Mutations in a minibinder against a Caldiarchaeum subterraneum exosome protein

This site asks a binder to cover hydrophobic and aromatic side chains on two helices while accommodating the charged and polar groups around them. The target is an exosome protein from Caldiarchaeum subterraneum, possibly a single domain of it, and the binder has 80 residues. Every structure and binding verdict here comes from computation rather than experiment.

Target sequence: MLKLVKLTCRTHVYSTENIEKVKKAVKNILGENILPSSKTSLTGHFGDNITVLEYVGENPDQVGEIFKRVVARVGMSVVGVEERGGGGGKLHIRLDKQKAYLGEVAAEDIDPIKLEFTYVGDWREALKWQSIT

Starting binder: GMSLLERLAKEAEALAKGEYKDPEERRKALERVKKNIERIAPVMDFYDDPELARKLLRYIKKIPGIDPKKFEEAVKKMEQ

The starting design meets the target through its first two helices and the loop after the second. Mutated residues are always the binder's, and their contact partners are the target's. Each candidate is built on the current lead, initially the starting design, and compared with it.

The first candidate has proline in place of Val43, a loop residue resting against the target's Gln98, Tyr101 and Leu102. With this mutation, the current lead is predicted to remain much the better binder. No reliable bound arrangement emerges, perhaps because proline's ring restricts the loop backbone.

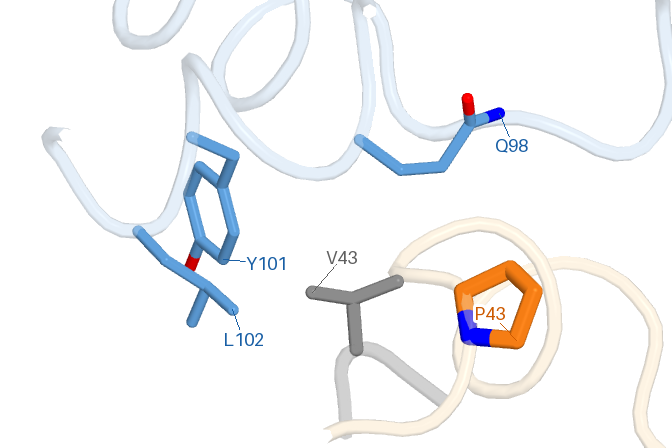
Proline in place of Val43, overlaid on the earlier pose near Gln98, Tyr101 and Leu102, with the old side chain gray, the new one orange and target residues blue. Each close-up shows one of several predicted models, with close polar atoms joined by dashes; the description keeps to bonds found in a majority of the models.

Next is lysine in place of Arg39, on helix 2. The arginine forms salt bridges with the target's Asp96 and Glu108, and hydrogen bonds with Gln98 and the Ile110 backbone. This candidate outperforms the current lead in predicted binding and replaces it. Lysine gives up the hydrogen bonds but keeps the salt bridges and lies against Gln98, suggesting that a slimmer positive group suits this acidic spot.

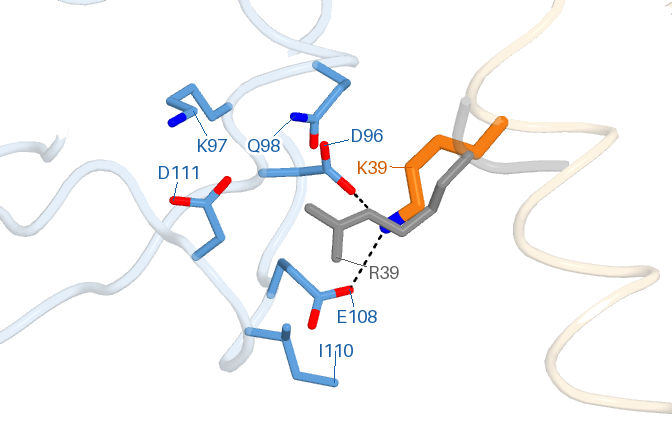
Lysine in place of Arg39, with target Asp96, Gln98, Glu108 and Ile110.

Glutamate in place of Pro42, which grazes the target's Leu102, comes with isoleucine in place of Val43, beside Gln98, Tyr101 and Leu102. Predicted affinity rises, and both mutations are carried forward. Glu42 settles against Leu102 and Ile43 keeps valine's partners, although binder Lys39 loses its Glu108 bridge and Tyr47 its hydrogen bond to Gln98. Fuller coverage of the hydrophobic patch may be responsible, but neither mutation can be credited alone.

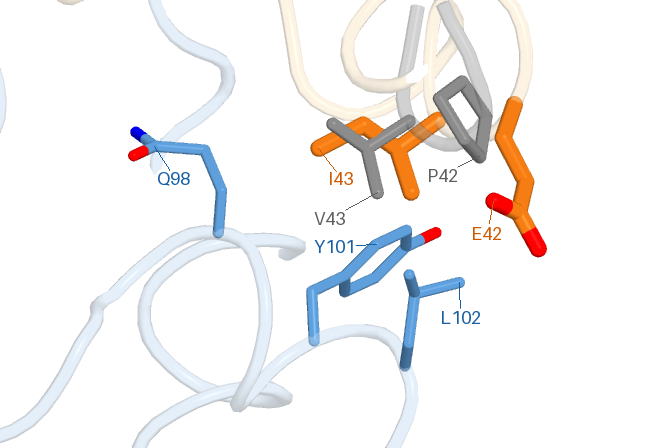
Glutamate in place of Pro42 and isoleucine in place of Val43, with target Gln98, Tyr101 and Leu102.

Histidine goes in place of Phe46, whose loop position brings it against the target's Glu17, Lys21, Val22, Lys97, Gln98 and Tyr101, with a backbone hydrogen bond to Asn18. The change seems to hurt modelled binding badly, leaving the binder's placement uncertain. A smaller, more polar ring is probably a poor filling for this pocket.

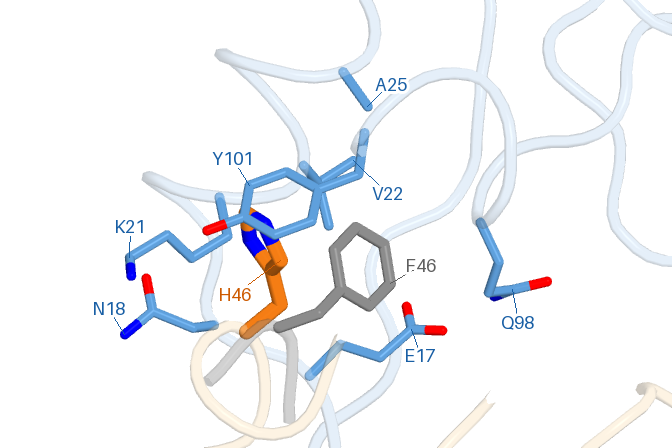
Histidine in place of Phe46, overlaid on the earlier pose near target Lys21, Val22 and Tyr101.

Another candidate has isoleucine in place of Leu5, leucine in place of Ile37 and glycine in place of Ala74, all helical positions without steady target contact. The model expects binding to rise, and this becomes the current lead. Ile5 just brushes the target's Thr16, while the other two stay clear. Elsewhere, binder Leu4 gains a backbone hydrogen bond to Asp111, Leu52 reaches Thr16 and Lys39 recovers its Glu108 bridge, though Ser3 leaves Glu17 and Phe46 leaves Gln98. The effect is presumably indirect and cannot be assigned to one mutation.

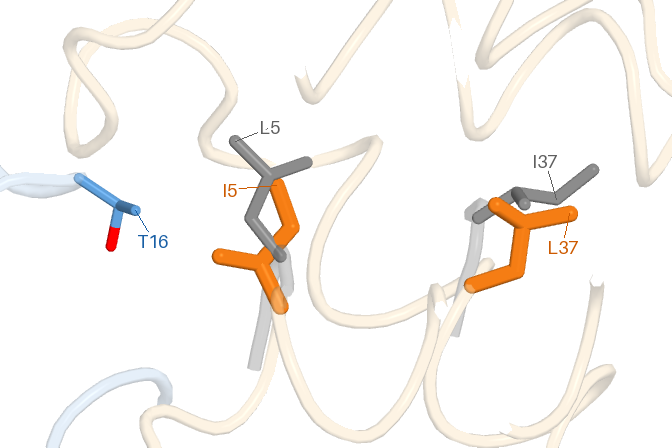
Isoleucine in place of Leu5 and leucine in place of Ile37, with target Thr16.

Asparagine in place of Lys39 is combined with proline in place of Asp45 and tyrosine in place of Phe46. Lys39 bridges to the target's acids and Phe46 fills the pocket, while Asp45, in the loop, makes a salt bridge and backbone hydrogen bond with Lys21 and hydrogen-bonds to Tyr101. The current lead is expected to stay far ahead. The candidate finds no dependable pose, plausibly through lost charge pairing, though the mutations cannot be separated.

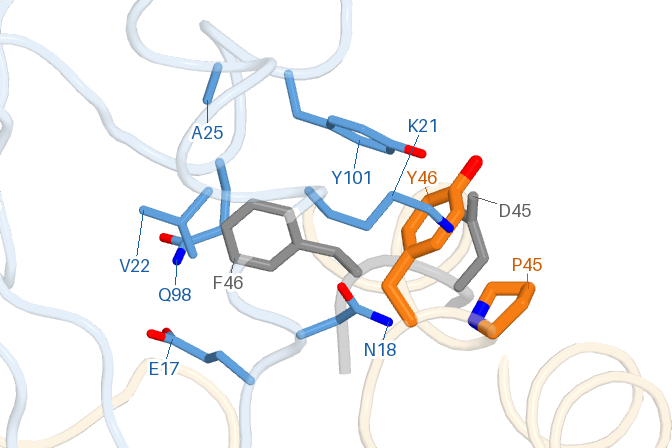
Proline in place of Asp45 and tyrosine in place of Phe46, overlaid on the earlier pose near target Lys21, Val22 and Tyr101.

Valine in place of Asp45, the partner of the target's Lys21 and Tyr101, accompanies glutamate in place of Asp48, which touches Asn18 and bonds backbone to backbone with Thr16. This candidate greatly underperforms the current lead in predicted binding and has no settled position. Valine cannot pair with Lys21, a likely cost, but Glu48 may contribute too.

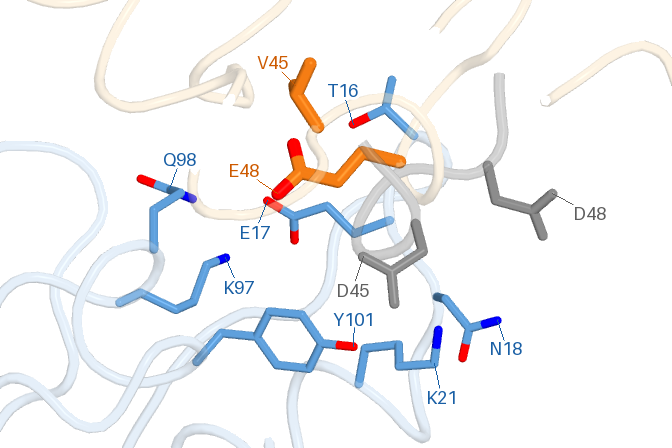
Valine in place of Asp45 and glutamate in place of Asp48, overlaid on the earlier pose near target Thr16, Asn18 and Lys21.

On helix 1, tyrosine goes in place of Leu4, which touches the target's Gln98 and bonds through its backbone to Asp111. Computed affinity stays about level, so leucine is retained. Tyrosine keeps those contacts and adds Ile110, while binder Lys39 trades its Glu108 bridge for contact with Lys99. The gains and the loss may cancel.

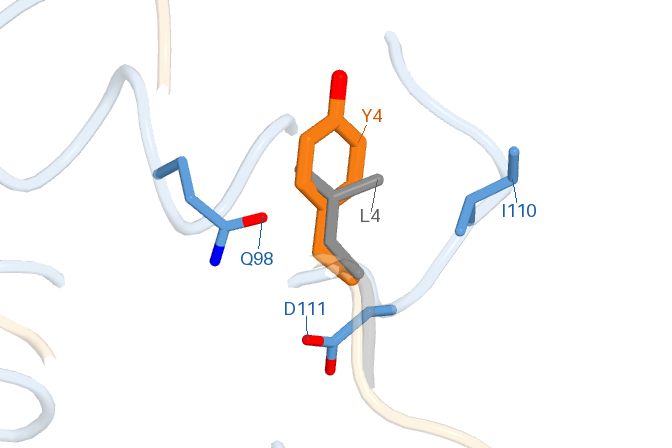
Tyrosine in place of Leu4, with target Gln98, Ile110 and Asp111.

Tyrosine in place of Phe46 now appears alone, in the pocket lined by the target's Lys21, Val22 and Tyr101. The change seems to hurt predicted binding, and phenylalanine stays. Tyrosine keeps the pocket contacts and adds hydrogen bonds to Glu17 and Gln98, but binder Leu4 loses its bond to Asp111 and Lys39 loses Gln98 and Glu108. Accommodating the hydroxyl may shift the binder at the expense of other contacts.

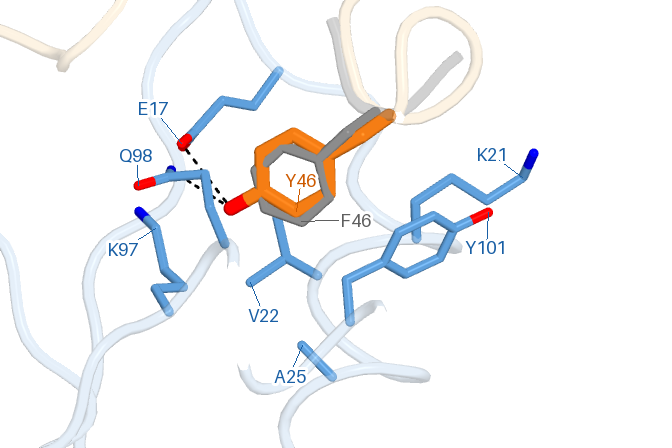
Tyrosine in place of Phe46, with target Glu17, Val22, Gln98 and Tyr101.

One candidate combines glycine in place of Met2, lysine in place of Arg7 and serine in place of Asp49. Met2 skims the target's Tyr14 and Asp111, Arg7 on helix 1 meets Ile110, and Asp49 in the loop meets Thr16. The model expects binding to hold, and the current lead stands. Each replacement keeps the same partners, suggesting that these contacts tolerate varied chemistry.

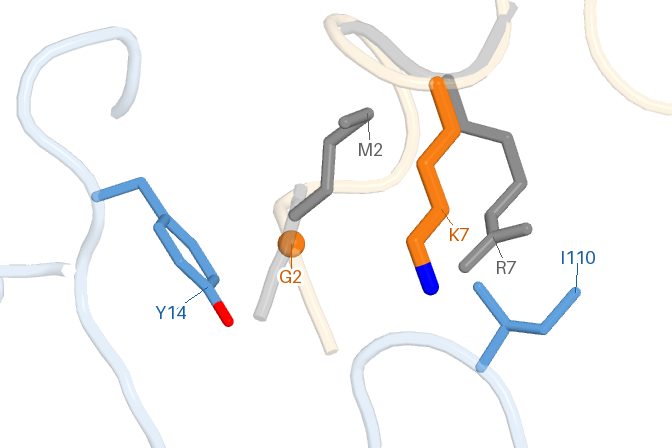
Glycine in place of Met2 and lysine in place of Arg7, with target Tyr14 and Ile110.

Arginine in place of Met2 alters the same light contact with the target's Tyr14 and Asp111. This candidate is predicted to roughly match the current lead and is not adopted. Arginine only grazes those residues and the target's own Phe46, probably too loosely to matter.

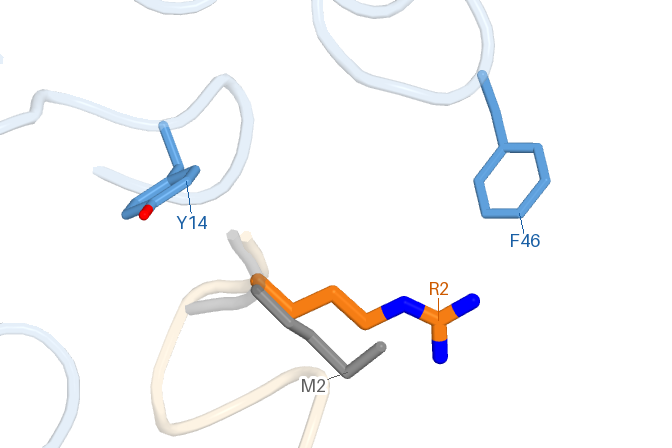
Arginine in place of Met2, with the target's Tyr14 and Phe46.

Leucine in place of Glu6, histidine in place of Glu42 and tryptophan in place of Asp45 come together. The old residues meet the target's Thr16, Leu102, and Lys21 with Tyr101, respectively. This candidate falls far short of the current lead in modelled binding, with no trustworthy docking. Losing the Lys21 salt bridge is one possible cause.

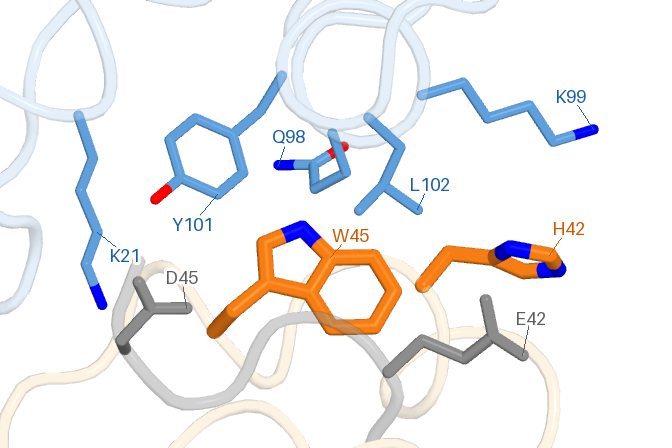
Histidine in place of Glu42 and tryptophan in place of Asp45, with target Lys21, Tyr101 and Leu102.

Glutamine in place of Leu4, beside the target's Gln98, joins asparagine in place of the pocket residue Phe46 and histidine in place of Asp48, beside Thr16 and Asn18. Predicted affinity falls steeply and the pose is unresolved. A small polar residue in the pocket is a likely cause, though not an isolated one.

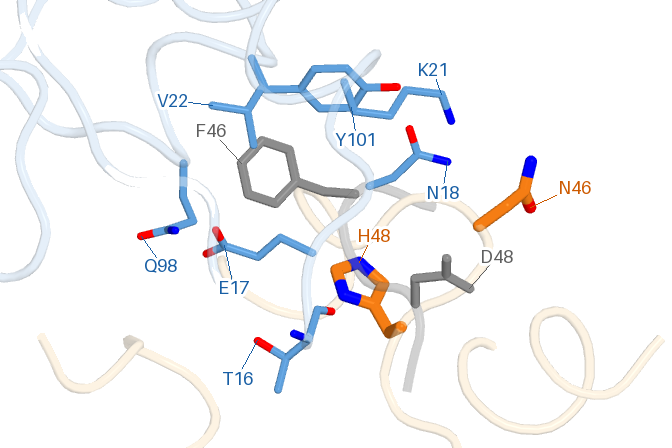
Asparagine in place of Phe46 and histidine in place of Asp48, overlaid on the earlier pose near target Thr16, Asn18 and Tyr101.

Glutamine in place of Leu4, at the Gln98 contact, returns with isoleucine in place of Phe46, in the pocket, and glutamine in place of Tyr47, which lies against the target's Glu17. The combination seems to hurt computed binding severely, and no convincing complex forms. Hydrophobicity without a flat ring may be insufficient at 46, but the other mutations cloud that inference.

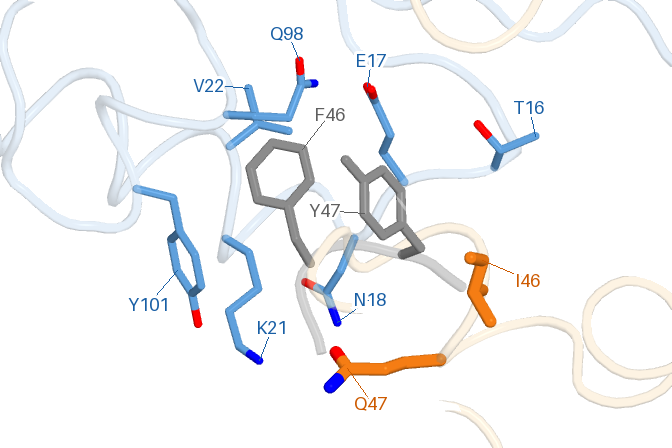
Isoleucine in place of Phe46 and glutamine in place of Tyr47, overlaid on the earlier pose near target Glu17, Val22 and Tyr101.

Methionine goes in place of Arg7, which leans on the target's Ile110. The model expects binding to hold, so arginine remains. Methionine makes the same contact, suggesting that it depends on chain length more than charge.

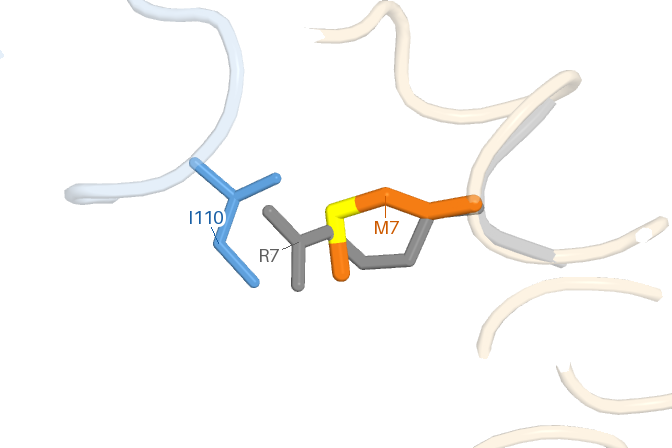
Methionine in place of Arg7, with target Ile110.

Tryptophan in place of Asp45, partner to the target's Lys21 and Tyr101, is next taken alone. The current lead is predicted to remain by far the better binder. The candidate cannot be placed reliably, so this mutation suffices to disrupt the modelled interface. Bulk may matter, but lost negative charge is common to the proline, valine and tryptophan candidates.

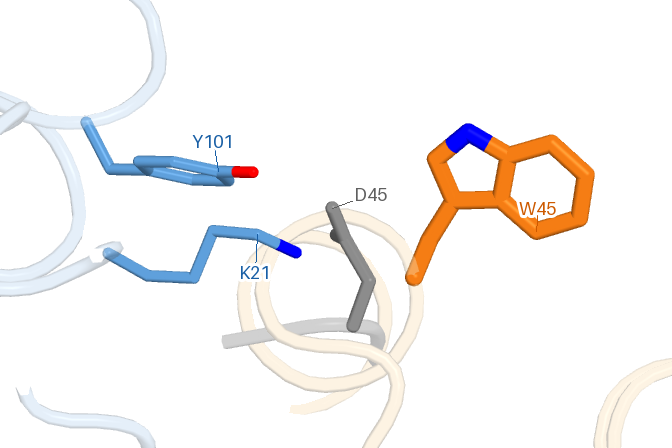
Tryptophan in place of Asp45, overlaid on the earlier pose near target Lys21 and Tyr101.

Histidine in place of Lys39 changes the residue bridging to the target's Asp96 and Glu108. This candidate underperforms the current lead in predicted binding. Histidine touches Gln98 and Lys99 but forms neither salt bridge, and binder Leu4 loses its bond to Asp111. A short, mostly neutral side chain probably cannot satisfy the acids.

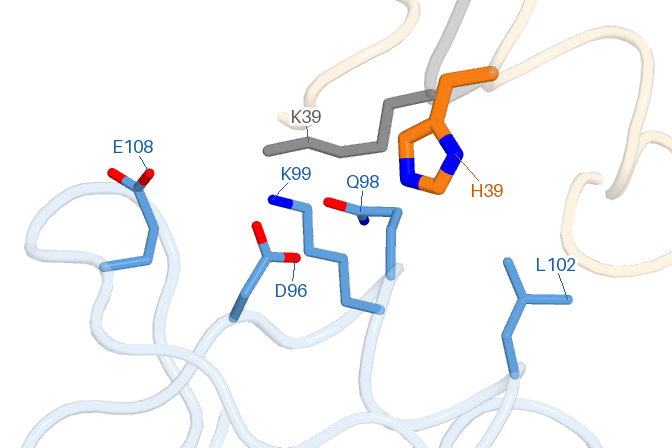
Histidine in place of Lys39, with target Asp96, Gln98, Lys99 and Glu108.

Tyrosine in place of Lys39, at those same acids, is paired with alanine in place of Tyr47, against the target's Glu17. Modelled affinity falls sharply, with no secure binding geometry. The missing charge and the missing ring could both contribute.

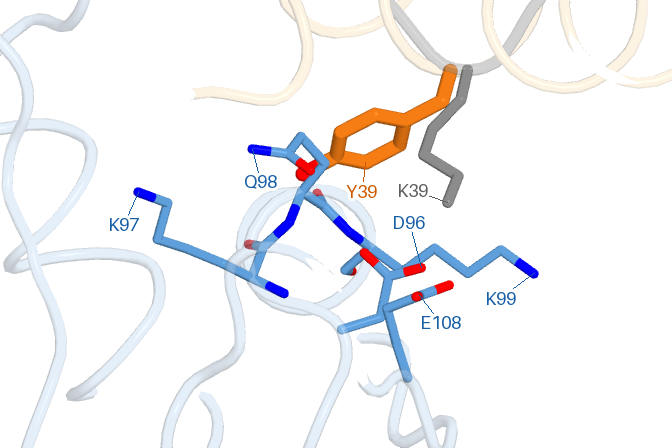
Tyrosine in place of Lys39, overlaid on the earlier pose near target Asp96, Gln98 and Glu108.

Asparagine in place of Tyr47 and leucine in place of Asp49 alter the loop's contacts with the target's Glu17 and Thr16. The pair seems to hurt predicted binding greatly, leaving the pose in doubt. Position 49 tolerates serine and every candidate lacking Tyr47 fares badly, which points toward the tyrosine, although it is never changed alone.

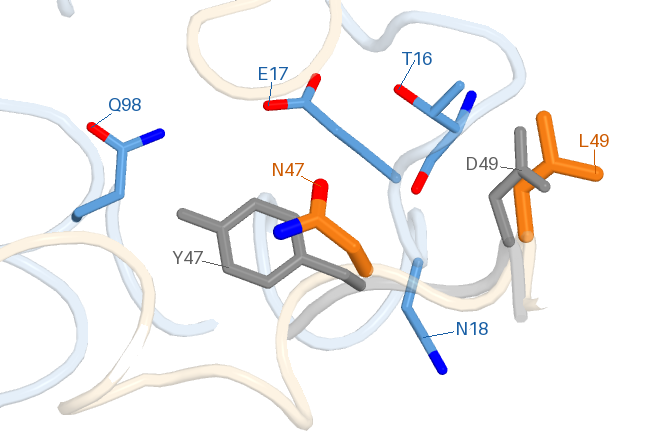
Asparagine in place of Tyr47 and leucine in place of Asp49, with target Thr16 and Glu17.

The best design overall carries Ile5, Leu37, Lys39, Glu42, Ile43 and Gly74. It is predicted to bind far better than the starting design, through a confidently modelled interface.

Final binder: GMSLIERLAKEAEALAKGEYKDPEERRKALERVKKNLEKIAEIMDFYDDPELARKLLRYIKKIPGIDPKKFEEGVKKMEQ

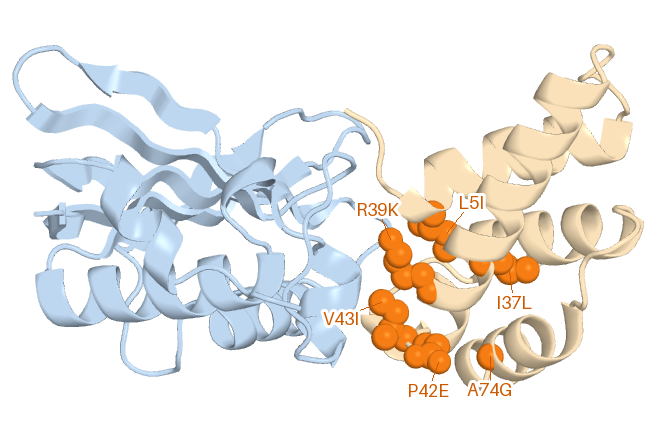
The final complex, with the target pale blue, the binder pale orange and side chains that differ from the start as orange spheres.

The predictions favor an interface carried by binder position 39 and the loop that follows. They favor lysine at 39 for the target's Asp96 and Glu108, aspartate at 45 for Lys21 and Tyr101, and phenylalanine at 46 for the pocket around Val22. Isoleucine at 43 together with glutamate at 42 suits the Leu102 patch. Tyr47 and Asp48, along the target's Thr16 to Asn18 loop, look worth keeping, on evidence from combined mutations only. Binder positions 2, 4 and 7 allow some variety without predicted gain. The predictions argue against proline at 43, neutral residues at 39 or 45, and polar substitutes at 46, even one that adds hydrogen bonds.